# Pairing a minibinder with exposed strand edges

The edge of a β-sheet offers backbone amides and carbonyls that water already satisfies. A binder has to replace that water with well-aligned hydrogen bonds while fitting its side chains among oily, polar and charged neighbours. Here a 75-residue minibinder faces that problem on a DUF1795 domain-containing protein from Pseudomonas.

Target sequence: MPAEISQKDGLTLTILPCPSGRPGCILVRLTGTALQAEIASEKNSAGDVPQPLEEFFMLAAQLEEGVTQDWLSEGQDLAFSASKDPFFPEGVFLRIYLGSTSDDDCDWQINGSLLLTPPQIALFAEKLKQI

Starting binder: MLYTVYIRNGSNSLRLTFYVDDDLDDDDGYSYYDDDDAKYAVRWWYDEDDDGLYLYLDYTDYAQGYSVSPRIRRQ

Here is the predicted structure of the unmutated complex.
């Protein structure tokens, strides 16, 4: 069951389990009018105490002013950052990085952003628990 | 002209469609565009030593809020 979140007239972020059923493997899609990008990545963060991705989004939905939440995948091909918008009190600014490297010189990376509301993010976090 | 960059590498894929004022032939070339909606710089060339077609693209879409920076070698 995919988890999906969108900014109106902007980007859509979709997260799915990998077709293999491998635990912790996710497919991450970023789509727009002219853009379709997808990578396979992992649900847990890098570091000594891995943070599950759904925990990042739960914290992002409860973000206090001046606080930034960051999350980086173990393979460093997927990253998220969330912060409160100082001009829109109900807005959470989500930044997304997708990177892909290849041994055939076909590398690409994307930096994208979505302006979202805490209720949208909370619902997305709940759906991520099912993946 | 409307162009599509498509890269597939294992489970990863990128498809990007963008507009270029010029006609991008299959020789050497480059093009630049900068307005309120989008910005791009694209350079392409054929390398006889590698027998490969190369493309560098730096693309920003201001309307949807993203940037893409692929380096591509085509066979």
């Amino acid at each position: 069951m995919p988890a999906e979140i969108s900014q109106k007239d902007g980007l859509t972020l979709t997260i799915l389990p990998c077709p293999s059923g491998r635990p912790g493997c996710i497919l991450v899609r970023l789509t727009g009018t002219a853009l379709q990008a997808e990578i396979a990545s992992e649900k847990n963060s890098a570091g000594d105490v891995p943070q599950p991705l759904e925990e990042f989004f739960m914290l992002a939905a409860q973000l206090e002013e001046g606080v930034t939440q960051d999350w980086l995948s173990e393979g460093q091909d997927l990253a998220f950052s969330a912060s409160k918008d100082p001009f829109f009190p109900e807005g959470v600014f989500l930044r997304i990085y997708l990177g892909s490297t290849s041994d055939d010189d076909c590398d690409w990376q994307i930096n994208g952003s979505l302006l979202l509301t805490p209720p949208q993010i909370a619902l997305f976090a709940e759906k991520l628990k099912q993946i | 002209m409307l162009y599509t960059v498509y890269i597939r590498n294992g489970s990863n894929s990128l498809r990007l469609t963008f507009y270029v004022d010029d006609d991008l032939d299959d020789d050497d070339g480059y093009s630049y565009y900068d307005d309120d909606d989008a910005k791009y710089a694209v350079r392409w060339w054929y390398d006889e030593d590698d027998d490969g077609l190369y493309l560098y693209l730096d693309y920003t879409d201001y309307a949807q809020g993203y940037s893409v920076s692929p380096r591509i070698r085509r066979q």

All structures and outcomes here come from computation, not measurement.

In the starting model, binder strand 2 pairs with the target's backbone at Ala34, Gln36 and Glu38, while binder strand 6 pairs with target Asp107, Gln109, Asn111 and Ser113. Substitutions are always in the binder, and each variant is built on and compared with the incumbent, the best design so far.

## Strand 2 and its neighbours at the interface

Is the N12L and T17L variant likely to gain or lose affinity for the target? It is likely to lose a great deal. Binder Asn12 rests against target Ile39 and hydrogen-bonds to Ser100 and the Ala40 backbone, while binder Thr17 pairs with target Ala34. The variant cannot be placed reliably. Leucine's inability to form side-chain hydrogen bonds may matter, though either substitution could be responsible.

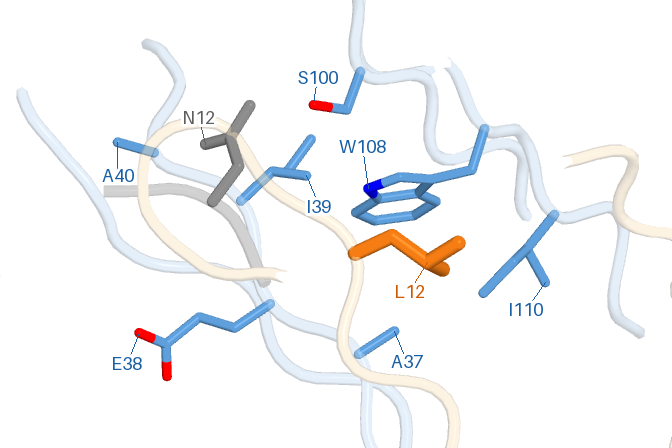
N12L laid onto the earlier pose, with the old side chain gray, the new one orange and target residues, including Ile39, Ala40 and Ser100, blue. Only one of the repeated predictions is pictured each time, with dashes for its possible hydrogen bonds; only those that persist from model to model count as bonds in the text.

True or false: L16E with R71M makes a weaker binder? True, it is predicted to be weaker. Binder position 16 still only grazes target Ala34 and Leu35, and binder Met71 keeps the backbone bond to target Asp107. The contacts explain little, but adding an acid beside oily residues and removing a positive charge near an aspartate could both be costly.

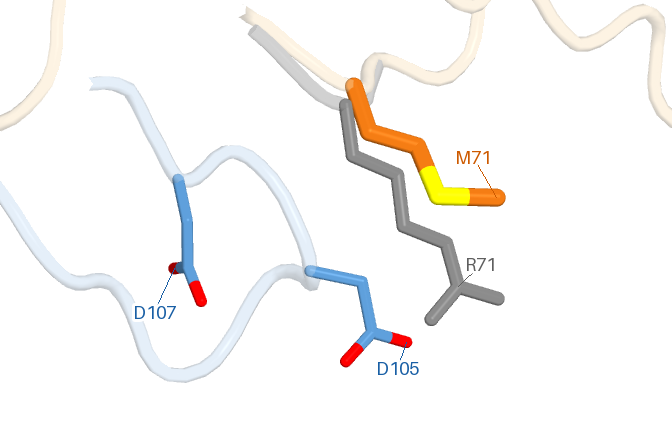
R71M beside target Asp105 and Asp107.

How would you rate S13T with L14R: helps, hurts or neutral? The pair hurts predicted binding badly. In the incumbent, Ser13 pairs with target Glu38 and Leu14 leans on target Trp108, whereas the variant has no dependable bound arrangement. Forcing a charge into a hydrophobic patch is a plausible cause, although it is not tested alone.

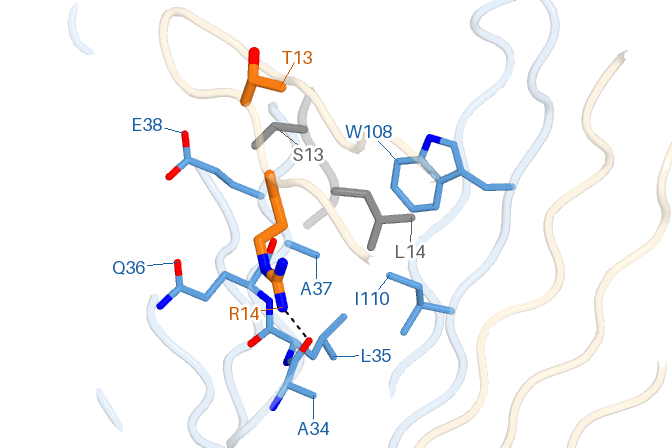
S13T and L14R near target Glu38, Trp108 and Ile110.

Can you tell whether L14I with R15Q improves or worsens binding? It worsens it in the model. Binder Ile14 keeps the contact with target Trp108 and adds Leu35, Ala37 and Ile110. Binder Gln15 retains the backbone bond to target Gln36 but loses arginine's packing there. Touching more residues need not mean a better fit.

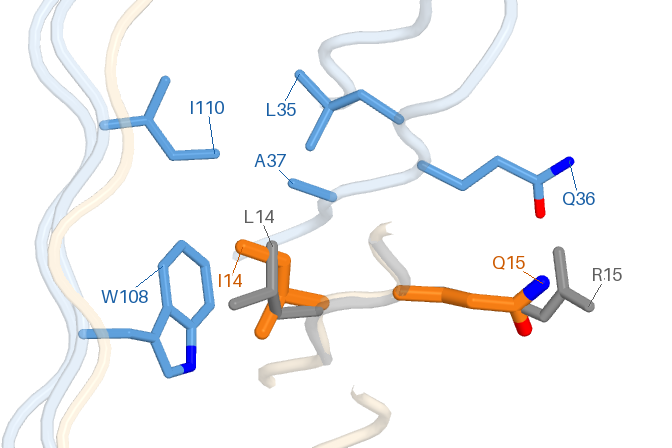
L14I and R15Q among target Leu35, Gln36, Ala37, Trp108 and Ile110.

Would you expect the N9D and Y66F variant to gain or lose affinity? Likely neither, as predicted affinity holds. Binder Asp9 keeps a hydrogen bond to target Ser102 but gives up asparagine's packing there and its bond to the target's Thr101 backbone. Binder Phe66 covers target Leu11 and Leu35 as tyrosine does, suggesting that the ring does most of that work. Neither substitution is kept.

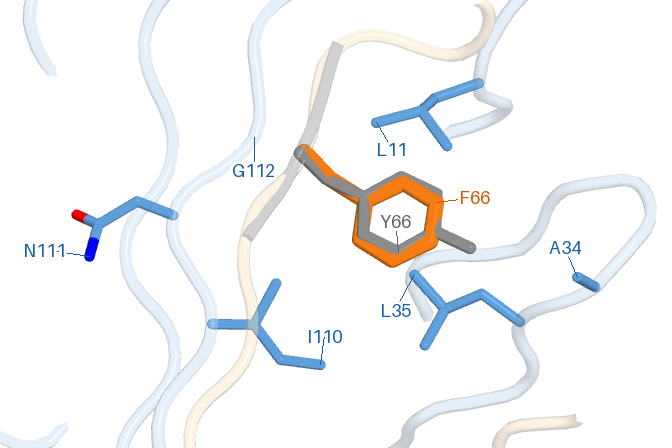
Y66F beside target Leu11 and Leu35.

True or false: R15H with Y66F weakens binding? True, according to the prediction. The binder's ring at 66 again keeps its contacts, while its His15 pairs with target Gln36 without packing against it. Since Y66F is tolerated alongside N9D, suspicion falls on the loss of binder Arg15.

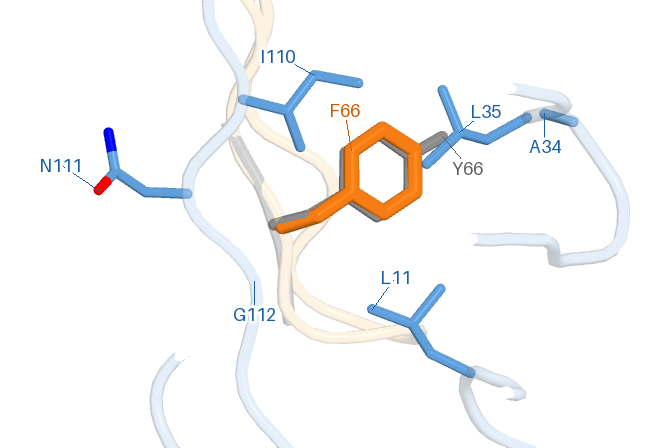
Y66F with target Leu11, Leu35 and Ile110 around it.

Does R15N with V68Q help, hurt or make no difference? It hurts the computed binding severely, and no trustworthy complex emerges. The incumbent's Arg15 lies against target Gln36 and its Val68 against target Ile110. Shortening the first and making the second polar may each remove support from a paired strand.

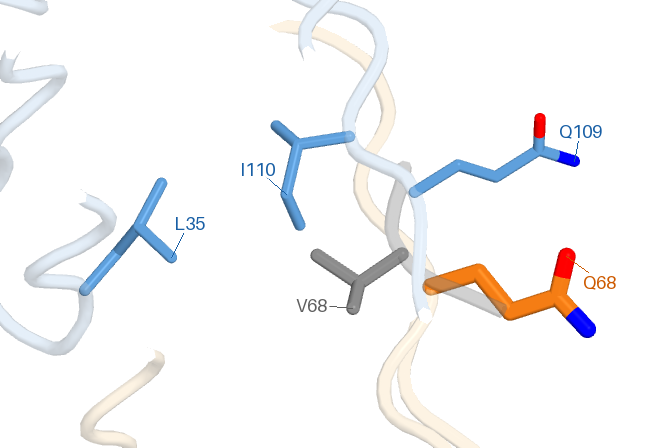
V68Q near target Leu35, Gln109 and Ile110.

Does N12K with R71W improve or worsen binding? It is predicted to worsen it. Binder Lys12 finds a salt bridge to target Asp77 and a bond to the Gly99 backbone, but loses asparagine's hydrogen bonds to target Ala40 and Ser100. Binder Trp71 lies against target Asp107 without the former backbone bond. The new contacts apparently do not repay the losses.

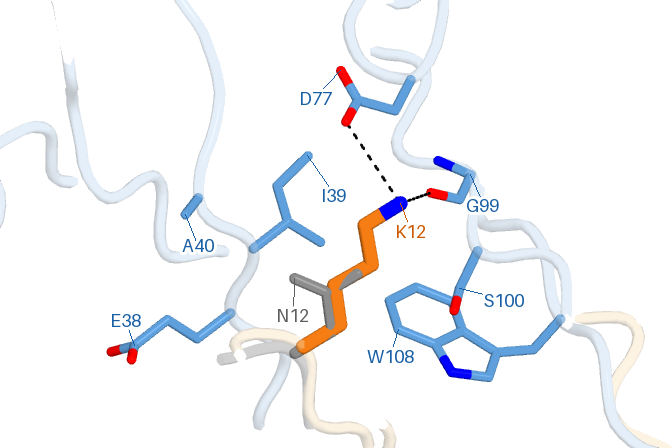
N12K among target Ala40, Asp77, Gly99 and Ser100.

Is the L14P and R73T variant likely to gain or lose affinity? It is likely to lose it. Binder Pro14 touches target Ala37, Trp108 and Ile110, but binder Asn12 lets go of target Ile39 and Ala40, and binder Asn9 loses its bond to target Ser102. Proline, lacking an amide hydrogen, may distort the strand. Binder position 73 also loses its faint contact with the target.

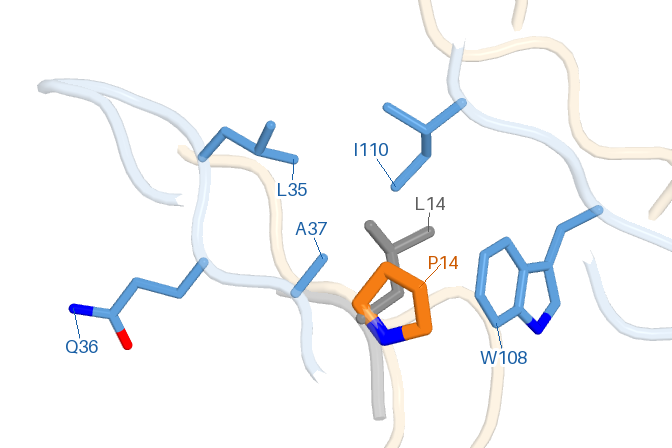
L14P beside target Ala37, Trp108 and Ile110.

## Along strand 6

True or false: L16I with R71L makes a weaker binder? False, its predicted binding barely shifts. Binder Ile16 settles against target Leu35, while binder Leu71 trades the backbone bond to target Asp107 for packing on Trp108. Hydrophobic gains may offset the polar loss, and the incumbent stays.

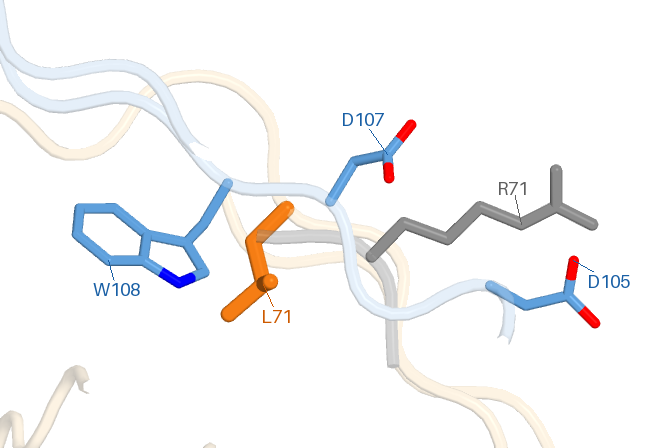
R71L near target Asp105, Asp107 and Trp108.

How would you rate D27P with G65N: helps, hurts or neutral? The pair helps predicted binding greatly, and both substitutions are carried forward. Binder position 27 has no lasting target contact, and binder Asn65 makes the same backbone bond to target Ser113 as glycine. Elsewhere, binder Leu16 now meets target Ala34, and binder Gln64 adds packing on target Gly10 and a bond to the target's Asp9 backbone. Both substitutions restrict backbone freedom and might steady the bound shape, but their contributions cannot be separated.

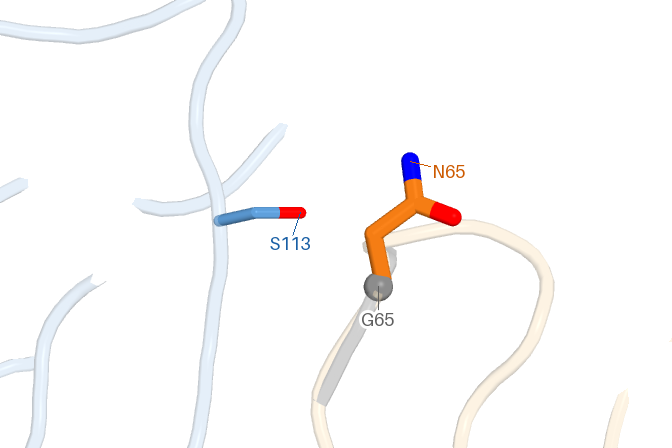
G65N beside target Ser113.

Can you tell whether Y66F with S69R improves or worsens binding? It worsens it sharply in the model. Binder Phe66 still covers target Leu11 and Leu35, and binder Arg69 still pairs with target Gln109. Binder Arg73 stops packing against target Asp105, but that hardly explains so large a drop.

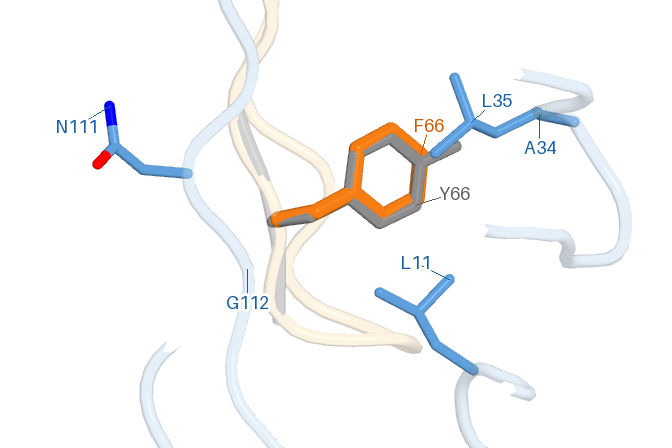
Y66F near target Leu11, Leu35 and Asn111.

Should the R71T and R73E variant gain or lose affinity? It is expected to lose a lot. In this incumbent, Arg73 hydrogen-bonds to target Asp105 and forms a salt bridge with Asp107. Binder Glu73 keeps none of this, and binder Thr71 only brushes the target, without the backbone bond to Asp107. Replacing positive charge with negative beside these aspartates probably repels this end of the strand.

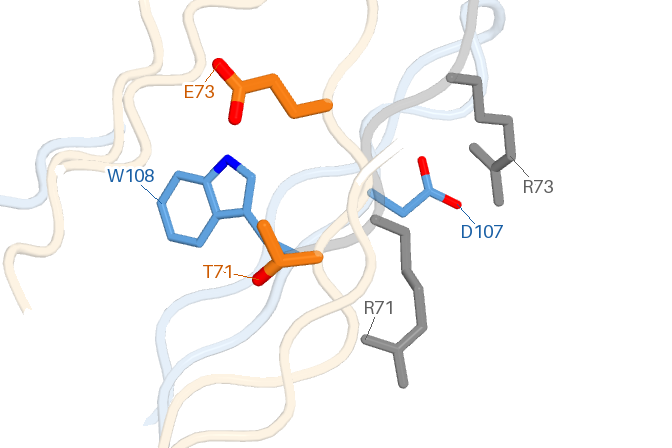
R71T and R73E near target Asp107 and Trp108, with the old binder laid onto the new pose.

True or false: L16F with S67Y weakens binding? True, the modelled binding is weaker. Binder position 16 shifts its packing from target Ala34 to Leu35, and binder Tyr67 keeps the backbone bond to target Asn111. Despite some new contacts, binder Gln64 loses its hold on target Asp9 and Leu11. The larger rings may nudge that loop aside.

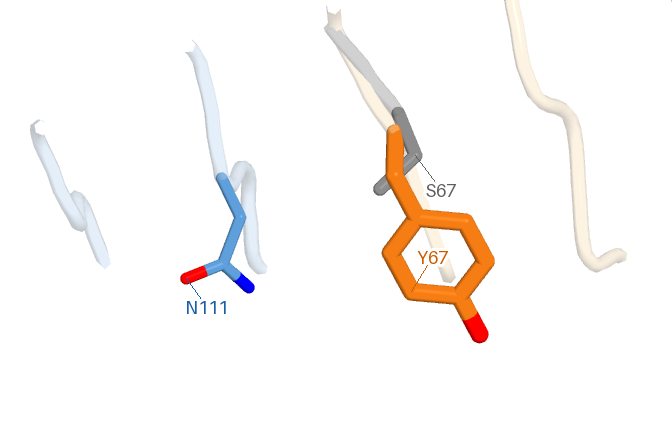
S67Y beside target Asn111.

Does N9D with P70I help, hurt or make no difference? It helps in the prediction, and this variant becomes the incumbent. Binder Asp9 stays against target Ser102 but loses a bond to the Cys106 backbone. Binder Ile70, like proline, scarcely reaches the target, yet neighbouring Arg71 gains a salt bridge to target Asp107. Removing proline may regularize the strand, although N9D could also contribute.

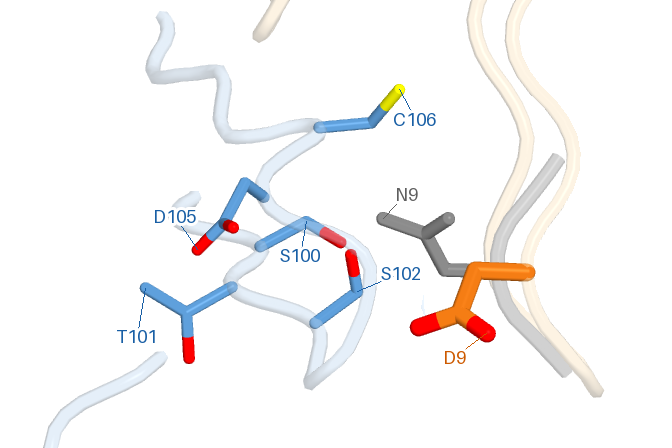
N9D near target Thr101, Ser102 and Cys106.

On this incumbent, does Y66F with S69R improve or worsen binding? Neither, as it looks neutral in the model, and it is not kept. The packing on target Leu11 and Leu35 and the backbone bond to Gln109 all persist. The same pair is very costly on the previous incumbent, so its effect seems to depend on the background in a way these contacts do not reveal.

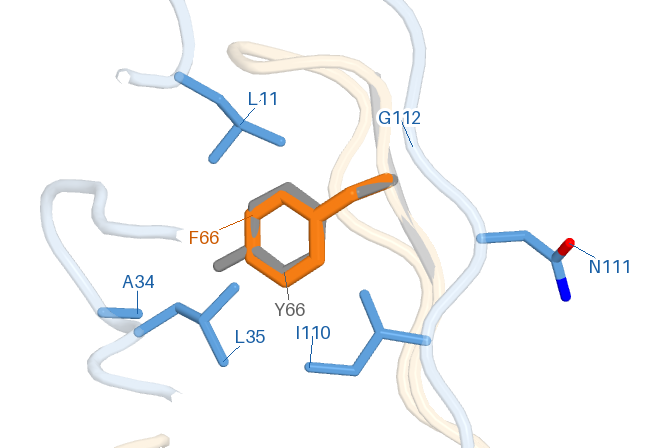
Y66F among target Leu11, Leu35, Ile110 and Gly112.

## The two ends of strand 6

Is the N65M and R73M variant likely to gain or lose affinity? It is likely to lose it. Binder Met65 adds packing against target Ser113. Binder Met73 keeps the backbone bond to target Asp105 but loses the packing and salt bridge there, and binder Arg71 loses its bridge to target Asp107. With backbone pairing intact, lost charge attraction is a reasonable explanation.

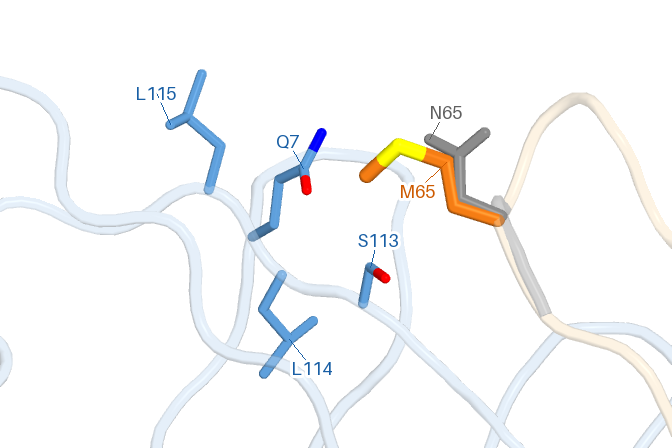
N65M near target Gln7, Ser113 and Leu114.

True or false: Q64F with N65S makes a weaker binder? True, it is predicted to be far weaker. Binder Gln64 hydrogen-bonds to the backbone of target Asp9, Gly10 and Thr33, whereas phenylalanine can only lie against that region. Binder Ser65 adds a bond to target Ser113, which apparently cannot compensate. The missing glutamine amide is the likelier cause, though it is not isolated.

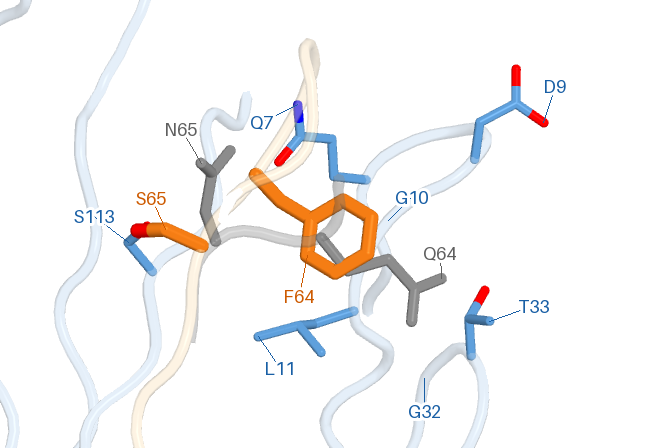
Q64F and N65S among target Asp9, Gly10, Thr33 and Ser113.

How would you rate I70K with R71G: helps, hurts or neutral? The pair hurts predicted binding heavily. Binder Lys70 gains packing on target Trp108, but binder Gly71 loses the salt bridges to target Asp105 and Asp107 and the backbone bond to Asp107. Binder Arg73 also loses its backbone pairing, suggesting that flexible, uncharged glycine lets the strand fray.

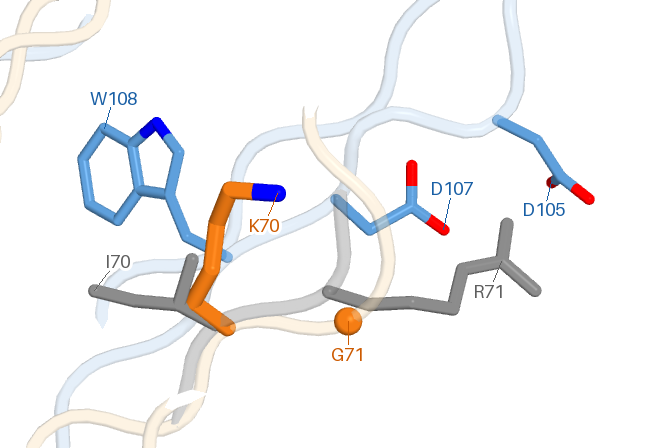
I70K and R71G beside target Asp105, Asp107 and Trp108.

## The whole interface

The best design overall carries N9D, D27P, G65N and P70I. It is predicted to bind far better than the starting design, with a confidently modelled interface.

Final binder: MLYTVYIRDGSNSLRLTFYVDDDLDDPDGYSYYDDDDAKYAVRWWYDEDDDGLYLYLDYTDYAQNYSVSIRIRRQ

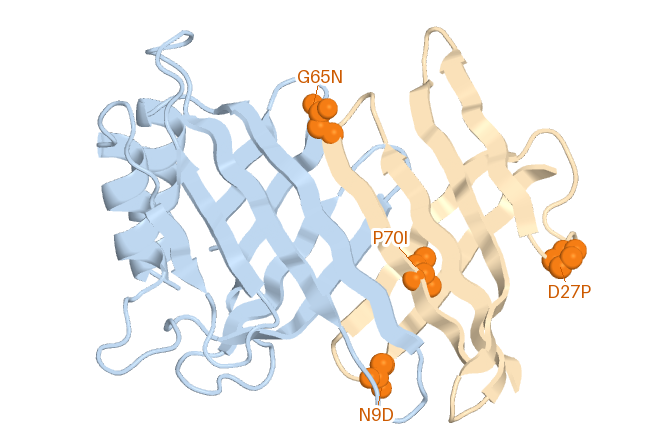
The final complex, with the target pale blue, the binder pale orange and the side chains of N9D, D27P, G65N and P70I as orange spheres.

The predictions favor a binder that pairs with both target strands, through binder positions 13, 15 and 17 on one side and 65, 67, 69, 71 and 73 on the other. Between them they favor hydrophobic side chains: binder Ile7 and Leu14 on target Trp108, binder Leu16 on target Ala34, binder Val68 on target Ile110, and an aromatic ring at binder position 66 over target Leu11 and Leu35.

Around that core, the favored chemistry is polar. The binder's amides at Asn12 and Gln64 bond to the target's backbone, and its Arg71 and Arg73 meet target Asp105 and Asp107, although leucine at 71 is tolerated alongside L16I in the starting design. Every variant that replaces binder Arg15 fares worse, always with another substitution present. D27P with G65N, and N9D with P70I, are supported only as pairs.

The predictions argue against charged or polar side chains in the hydrophobic patch, proline at binder position 14, glycine at 71, an acid at 73, and trading the hydrogen bonds at 12 or 64 for hydrophobic bulk.